# Fitting a nanobody to a mixed hydrophobic and charged surface

How does a binder cover exposed hydrocarbon while accommodating the charges beside it? That is the problem posed by this 4-vinyl reductase (4VR) domain-containing protein from Chloroflexota, where helices and a loop place methionine, leucine, isoleucine and alanine near arginines and a glutamate. All structures and binding outcomes here are computed predictions, not laboratory measurements.

Target sequence: MSEIVSEPQATAKAFRTFLLGLDDVIGAHGTAMLLRRAGIAQYIGNYPPSTEERNGYLLRYFSRVILEMFDIYGAMGARAIMQRVGRAQASRGLEESASLVIFARAAMKLMPIQQRVAMVLERSGRALQDQIDVVVRTSKNQDHFFVEMQHCPYCIDWKHTAPVCFAMIGFLHRVLQRATGGTETIEEIECCAQGAAVCKYRITLNPE

Starting nanobody: EVQLVESGGGLVQAGGSLRLSCVASGINISNHWMAWYRQPPGNERDWVATIWGDTANYADSVKGRFTVSRDNAKNTLYLQMNSLEPEDTATYYCWDYDKDIWGQGTLVTVSS

In silico complex, binder last:
């Protein structure tokens, strides 16, 4: 017959951070509305603790909330909101996570910009893998850096004609801000919602 | 108490080799992002190499000549320096990126 297969999950902390990021952008009432529509109203007024346990915080909860956001605000509204949510998630991580506090180290300025960016992306990918059941790989060529995510929480179990992972774009801009001065362009060039095997982001440094 | 202690510096002729060691105590560096920096006499500290897991990166001026490595059982970071040139003369520092801790440094002098 069938066997029980463990779905990809986030830690309590990672799911809490997503919900708080929503609160930061659309307020607690807006978040509560999305949770009701997504079928996870049990979290209204009862956000997960800031802990590392994976106790049923499924990745499809993230994508279900985003799907409902597209329904309410349309594609353009969802894009604007989710980029801000992604920035808020990164900001909370940079202030609260020992894994990401290193981006503020003075010694980092002693490196060339290419090495700073590579370090930030690799460390951020490791931090994501620690908190979310994803596989993150980073790479680069002469002109670009790339981030690939398998089991992306923002588009898992969801179909769309265009890339939808705007929160990850906002997240990446925020973690790169100190390394680059915020001049980079980030584009999702492959998305699992479109049927791709991974979500892939292309980062271009624009030294203006 | 947490500290990093560099050793292995000294006087060497151009073209020679040295191996620097950085022994960590009070912390386990096996999962840390570690780096070597150097400060030439009268100049600012320059980045030399970084290592995290199996990935190492090098400044262009030392690429192909220097190799960073780590022995987790000895809690020690290494810098193998080959084909040394007079411009490699500097005090070399070990740095733990995760803990923001510097060693005291070890002097390398390369004579012509």

Residues are numbered sequentially along each chain, not by an antibody scheme. Each candidate is compared with the reference, the best design so far.

## 1. D100E

The binder's D100, in CDR3, rests against target R105. Can this acid be one methylene longer?

Result: The candidate ranks far lower and is dropped. No reliable binding pose emerges, so contacts cannot explain why such a conservative mutation costs so much.

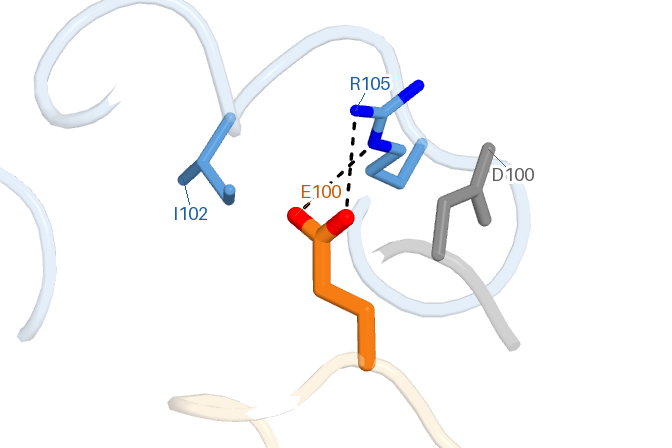
D100E beside target I102 and R105, with the old side chain gray, the new one orange and target residues blue. Only one of the repeated predictions is pictured each time, with dashes for its possible hydrogen bonds; a bond that most other predictions lack is treated as absent in the text.

## 2. T55M

In CDR2, T55 only grazes target E122. What does a longer, hydrophobic side chain do here?

Result: The ranking is essentially unchanged, and T55 stays. M55 finds no lasting contact, suggesting a peripheral position. Nearby, binder T50 meets target M119 and binder N57 hydrogen-bonds to target Q115, while binder W52 leaves target R126.

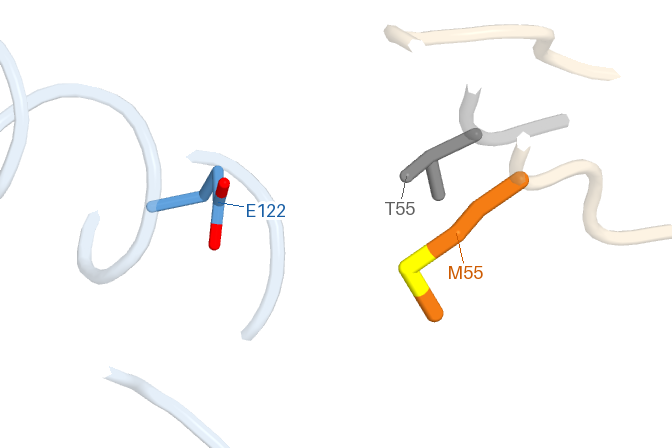
T55M near target E122.

## 3. W52Q

The CDR2 residue W52 lies against target E122, R123 and R126. Does a polar amide suit these charged neighbors?

Result: The calculation disfavors it, so W52 remains. Q52 touches target M119 and none of the original three. Long charged side chains have hydrocarbon stems, which a broad ring probably covers better than glutamine can.

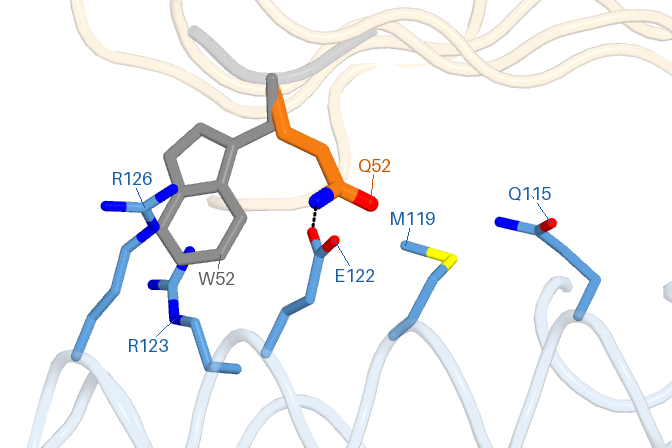
W52Q with target Q115, M119, E122, R123 and R126.

## 4. W33R

In CDR1, W33 contacts target M119 and E122. What happens with a positive charge next to that glutamate?

Result: The predicted loss is large, and W33 is kept. The candidate has no dependable pose. Arginine may cover the methionine poorly, and any attraction to E122 apparently fails to compensate.

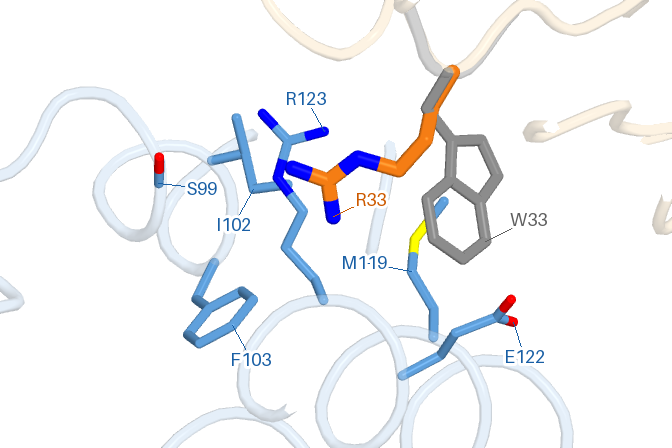
W33R, laid onto the reference's pose, with target S99, I102, F103, M119, E122 and R123.

## 5. Y97D

The CDR3 residue Y97 touches target I102, M108 and M119, and its backbone hydrogen-bonds to target R105. How does a small acid compare?

Result: The two rank about level, and Y97 stays. D97 keeps the backbone bond and the M119 contact, and forms salt bridges with target R105 and R123. It gives up I102 and M108, while binder W95 loses R105. The new ion pairs seem to offset the lost packing.

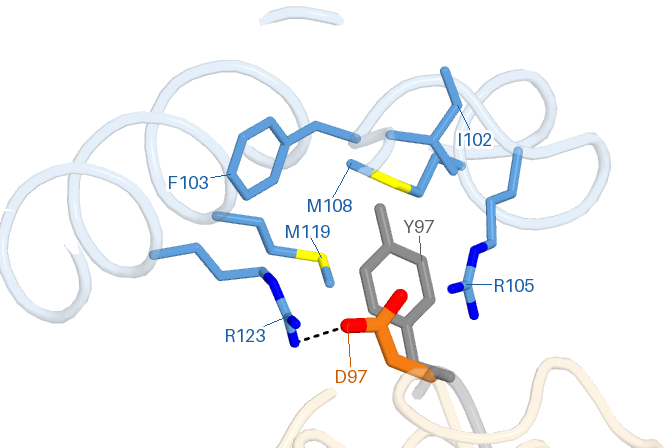
Y97D among target I102, F103, R105, M108, M119 and R123.

## 6. W95Y

W95, at the base of CDR3, presses against target R105 and A107. What follows from a smaller aromatic ring?

Result: A large predicted gain makes this the new reference. Y95 retains only the A107 contact, so added contacts do not explain it. Perhaps tyrosine fits beside the small alanine with less crowding.

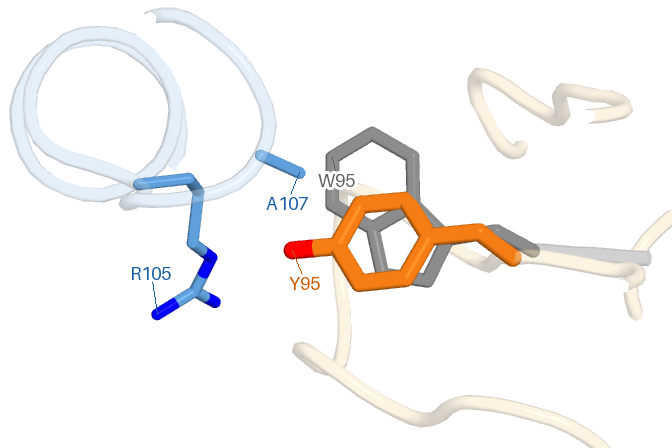
W95Y next to target R105 and A107.

## 7. D98E

In CDR3, D98 forms a salt bridge with target R123 and a backbone hydrogen bond with target R105. Does the length of this acid matter?

Result: The mutation is predicted to improve binding and joins the reference. E98 keeps both interactions, and binder W33 now reaches target I102. The extra methylene may let the salt bridge form while the neighboring loops settle more comfortably.

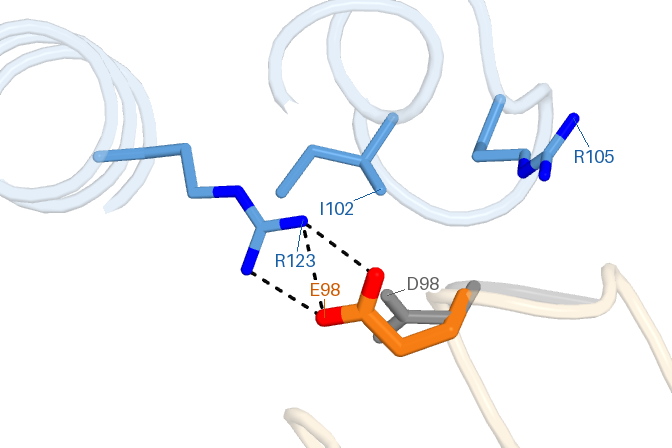
D98E with target I102, R105 and R123.

## 8. N28T/N31D/M34T/K99I

The CDR1 residues N28, N31 and M34 have no persistent target contact, and K99 in CDR3 just brushes target R105. What comes of changing them together?

Result: The candidate is superior by the score, and all four mutations are carried forward. The CDR1 positions still stay clear of the target, and I99 only brushes R105. A less positive binder might suit this arginine-rich site, but the contacts offer no explanation and no single mutation can be credited.

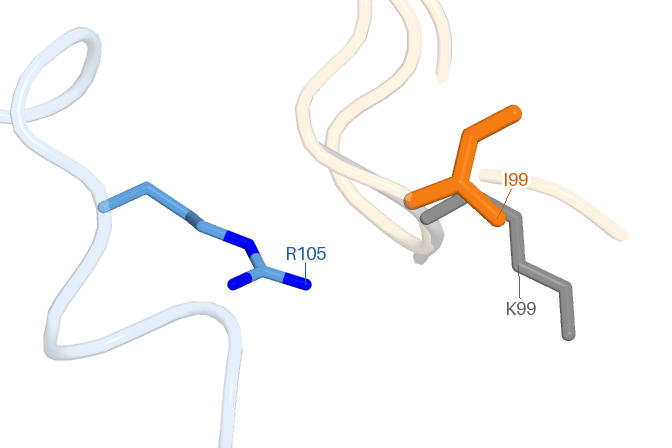
K99I near target R105.

## 9. I29L

I29, in CDR1, makes no lasting contact with the target. Does moving the branch in its side chain matter?

Result: The calculation shows no real preference, so I29 remains. L29 is also out of contact, as fits a neutral swap. Binder framework residue R45 loses its contact with target L110 at no evident cost.

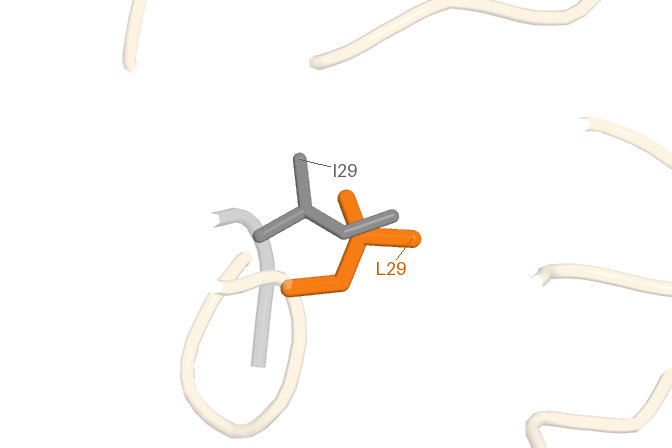
I29L, with no target residue close enough to be drawn.

## 10. E98Y

Binder E98 pairs with target R123, and its backbone bonds to target R105. How does an aromatic ring fare in its place?

Result: It is predicted to impair binding severely, and E98 is retained. Y98 keeps the backbone bond and meets target S99 and I102, but the salt bridge disappears, as does the contact of binder R45 with target L110. Since aspartate and glutamate both pair with R123, the missing charge is the likely cause.

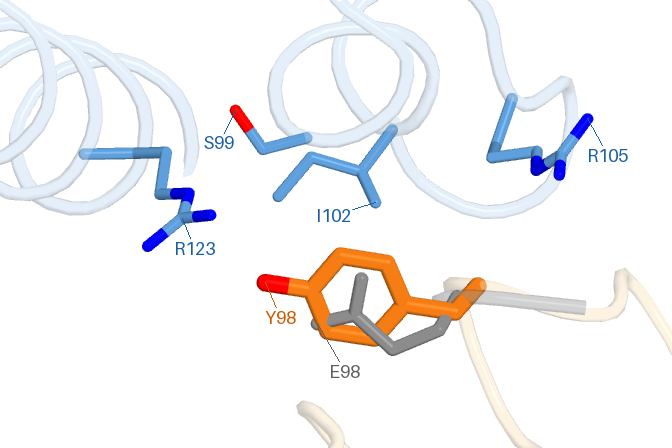
E98Y with target S99, I102, R105 and R123.

## 11. Y95E

Binder Y95 sits against target A107, not far from target R105. What does an acid do at this spot?

Result: The candidate is far inferior by the score, so Y95 stays. E95 still touches A107, and binder Y97 now does too, but the acid gains no salt bridge. An unpaired charge against alanine probably sheds water for little return, a cost neither aromatic residue pays.

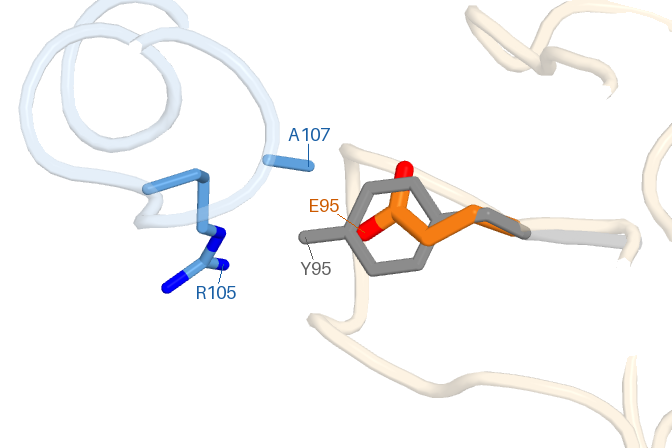
Y95E beside target R105 and A107.

## 12. W33F/T55I/Y95F/Y97N

In the reference, W33 covers target I102, M119 and E122, T55 has no regular partner, and Y95 touches target A107. Y97 contacts target I102, M108, M111 and M119, with its backbone bonded to R105. How does the interface respond when all four change?

Result: The calculation strongly disfavors the set, and none is adopted. No trustworthy pose is found. Trimming three aromatic side chains at once may remove too much packing, though the blame cannot be assigned to any one mutation.

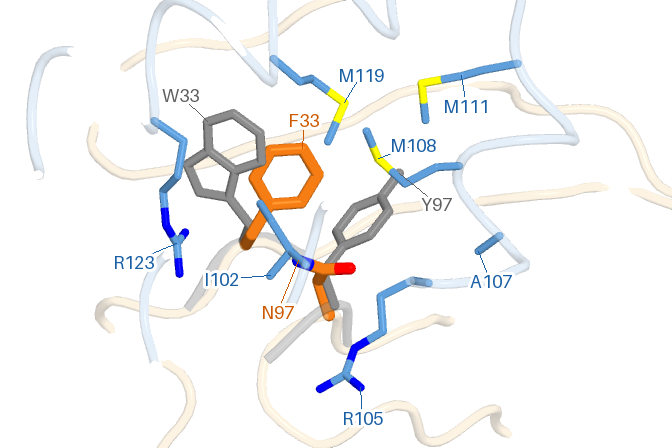
Y97N and W33F, laid onto the reference's pose, with target I102, R105, A107, M108, M111, M119 and R123.

## 13. T50H

In CDR2, T50 lies against target M119. What changes with an imidazole ring here?

Result: This ranks lower, and T50 is kept. H50 touches target M111 instead, while binder R45 and N57 lose target L110 and Q115, respectively. The larger side chain may nudge the surrounding surface out of register.

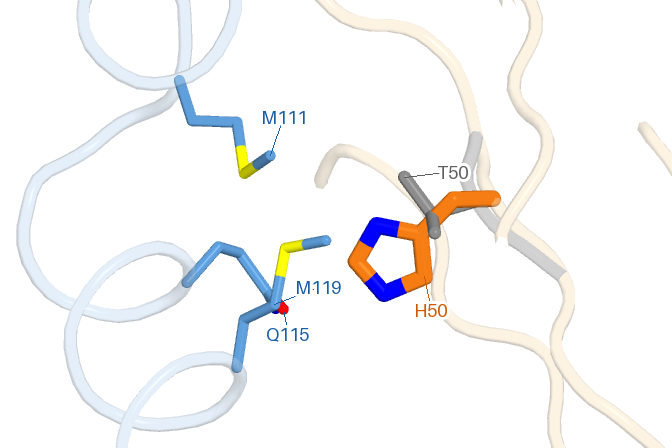
T50H with target M111, Q115 and M119.

## 14. W52R

In the current reference, W52 contacts just target E122. How does an oppositely charged partner for that glutamate compare?

Result: The predicted loss is large, so W52 stays. R52 does form a salt bridge with E122, binder W33 hydrogen-bonds to the same residue, and binder D100 pairs with target R105. However, R52 also lies against the like-charged target R126. Losing the ring probably hurts, as with glutamine, and repulsion may add to the cost.

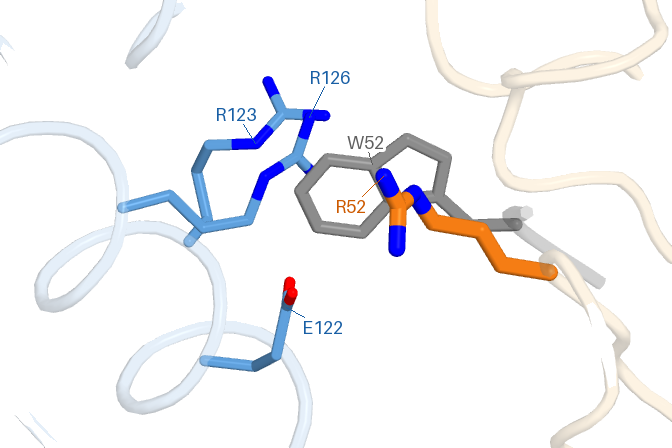
W52R with target E122, R123 and R126.

## 15. W33F/T34M/Y95W/I99K

Binder W33 spans target I102, M119 and E122, and Y95 touches target A107. T34 is out of contact, and I99 skims target R105. What happens when the ring at 33 shrinks and the other three revert to their starting residues?

Result: The candidate ranks much lower and is set aside. F33 keeps only M119, while W95 touches R105, A107 and M108. M34 and K99 make no lasting contact, and binder Y97 and W102 lose target M111 and L110, respectively. The outcome fits the earlier preference for Y95 and the reduced coverage at 33, but these effects cannot be separated.

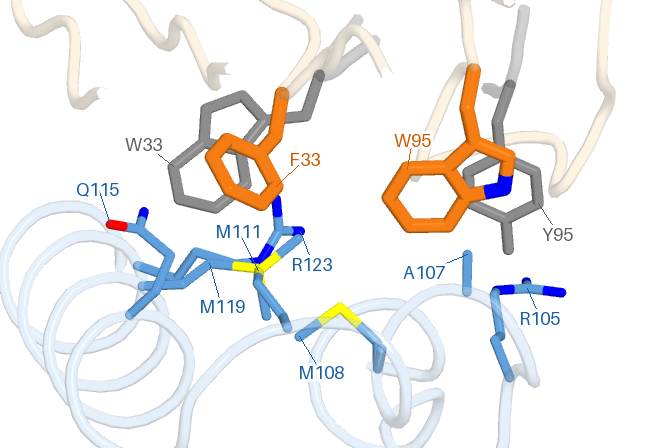
W33F and Y95W with target R105, A107, M108, M111, Q115, M119 and R123.

## What the predictions favor at this site

The best design is candidate 8, carrying N28T/N31D/M34T/W95Y/D98E/K99I. It ranks far above the start, with a confidently predicted interface.

Final nanobody: EVQLVESGGGLVQAGGSLRLSCVASGITISDHWTAWYRQPPGNERDWVATIWGDTANYADSVKGRFTVSRDNAKNTLYLQMNSLEPEDTATYYCYDYEIDIWGQGTLVTVSS

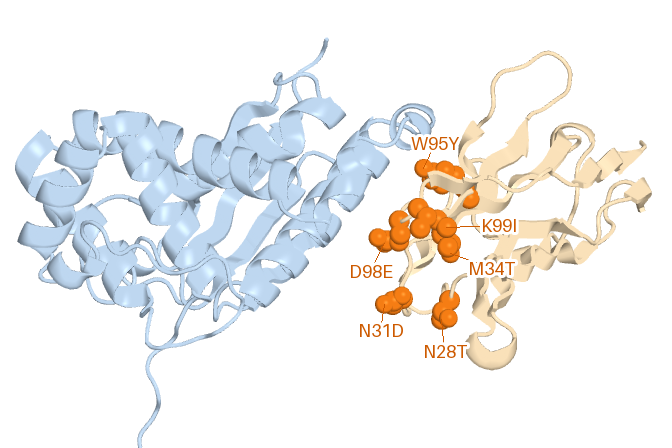
The final complex, with the target pale blue, the binder pale orange and side chains that differ from the start shown as orange spheres.

The predictions favor aromatic cover over much of this site: binder W33 on target I102, M119 and E122, W52 against target E122, and tyrosine rather than tryptophan at 95, beside target A107. Binder framework residues Y37, R45, W47 and W102, never mutated here, complete the surface over target A107, L110, M111, P112 and Q115, with Y37 hydrogen-bonding to the A107 backbone.

Target R123 calls for an acid at binder position 98, preferably glutamate, while the binder backbone at 97 and 98 holds target R105. Position 97 accepts either tyrosine packing or aspartate salt bridges. The small T50 and the short D100 are both preferred to the larger residues tested, whereas 29 and 55 each tolerate a swap.

The calculation argues against replacing either CDR tryptophan at 33 or 52 with arginine, placing an unpaired acid against target A107, or trading the R123 salt bridge for packing. Charge appears to suit this target where it finds a partner without a like charge beside it.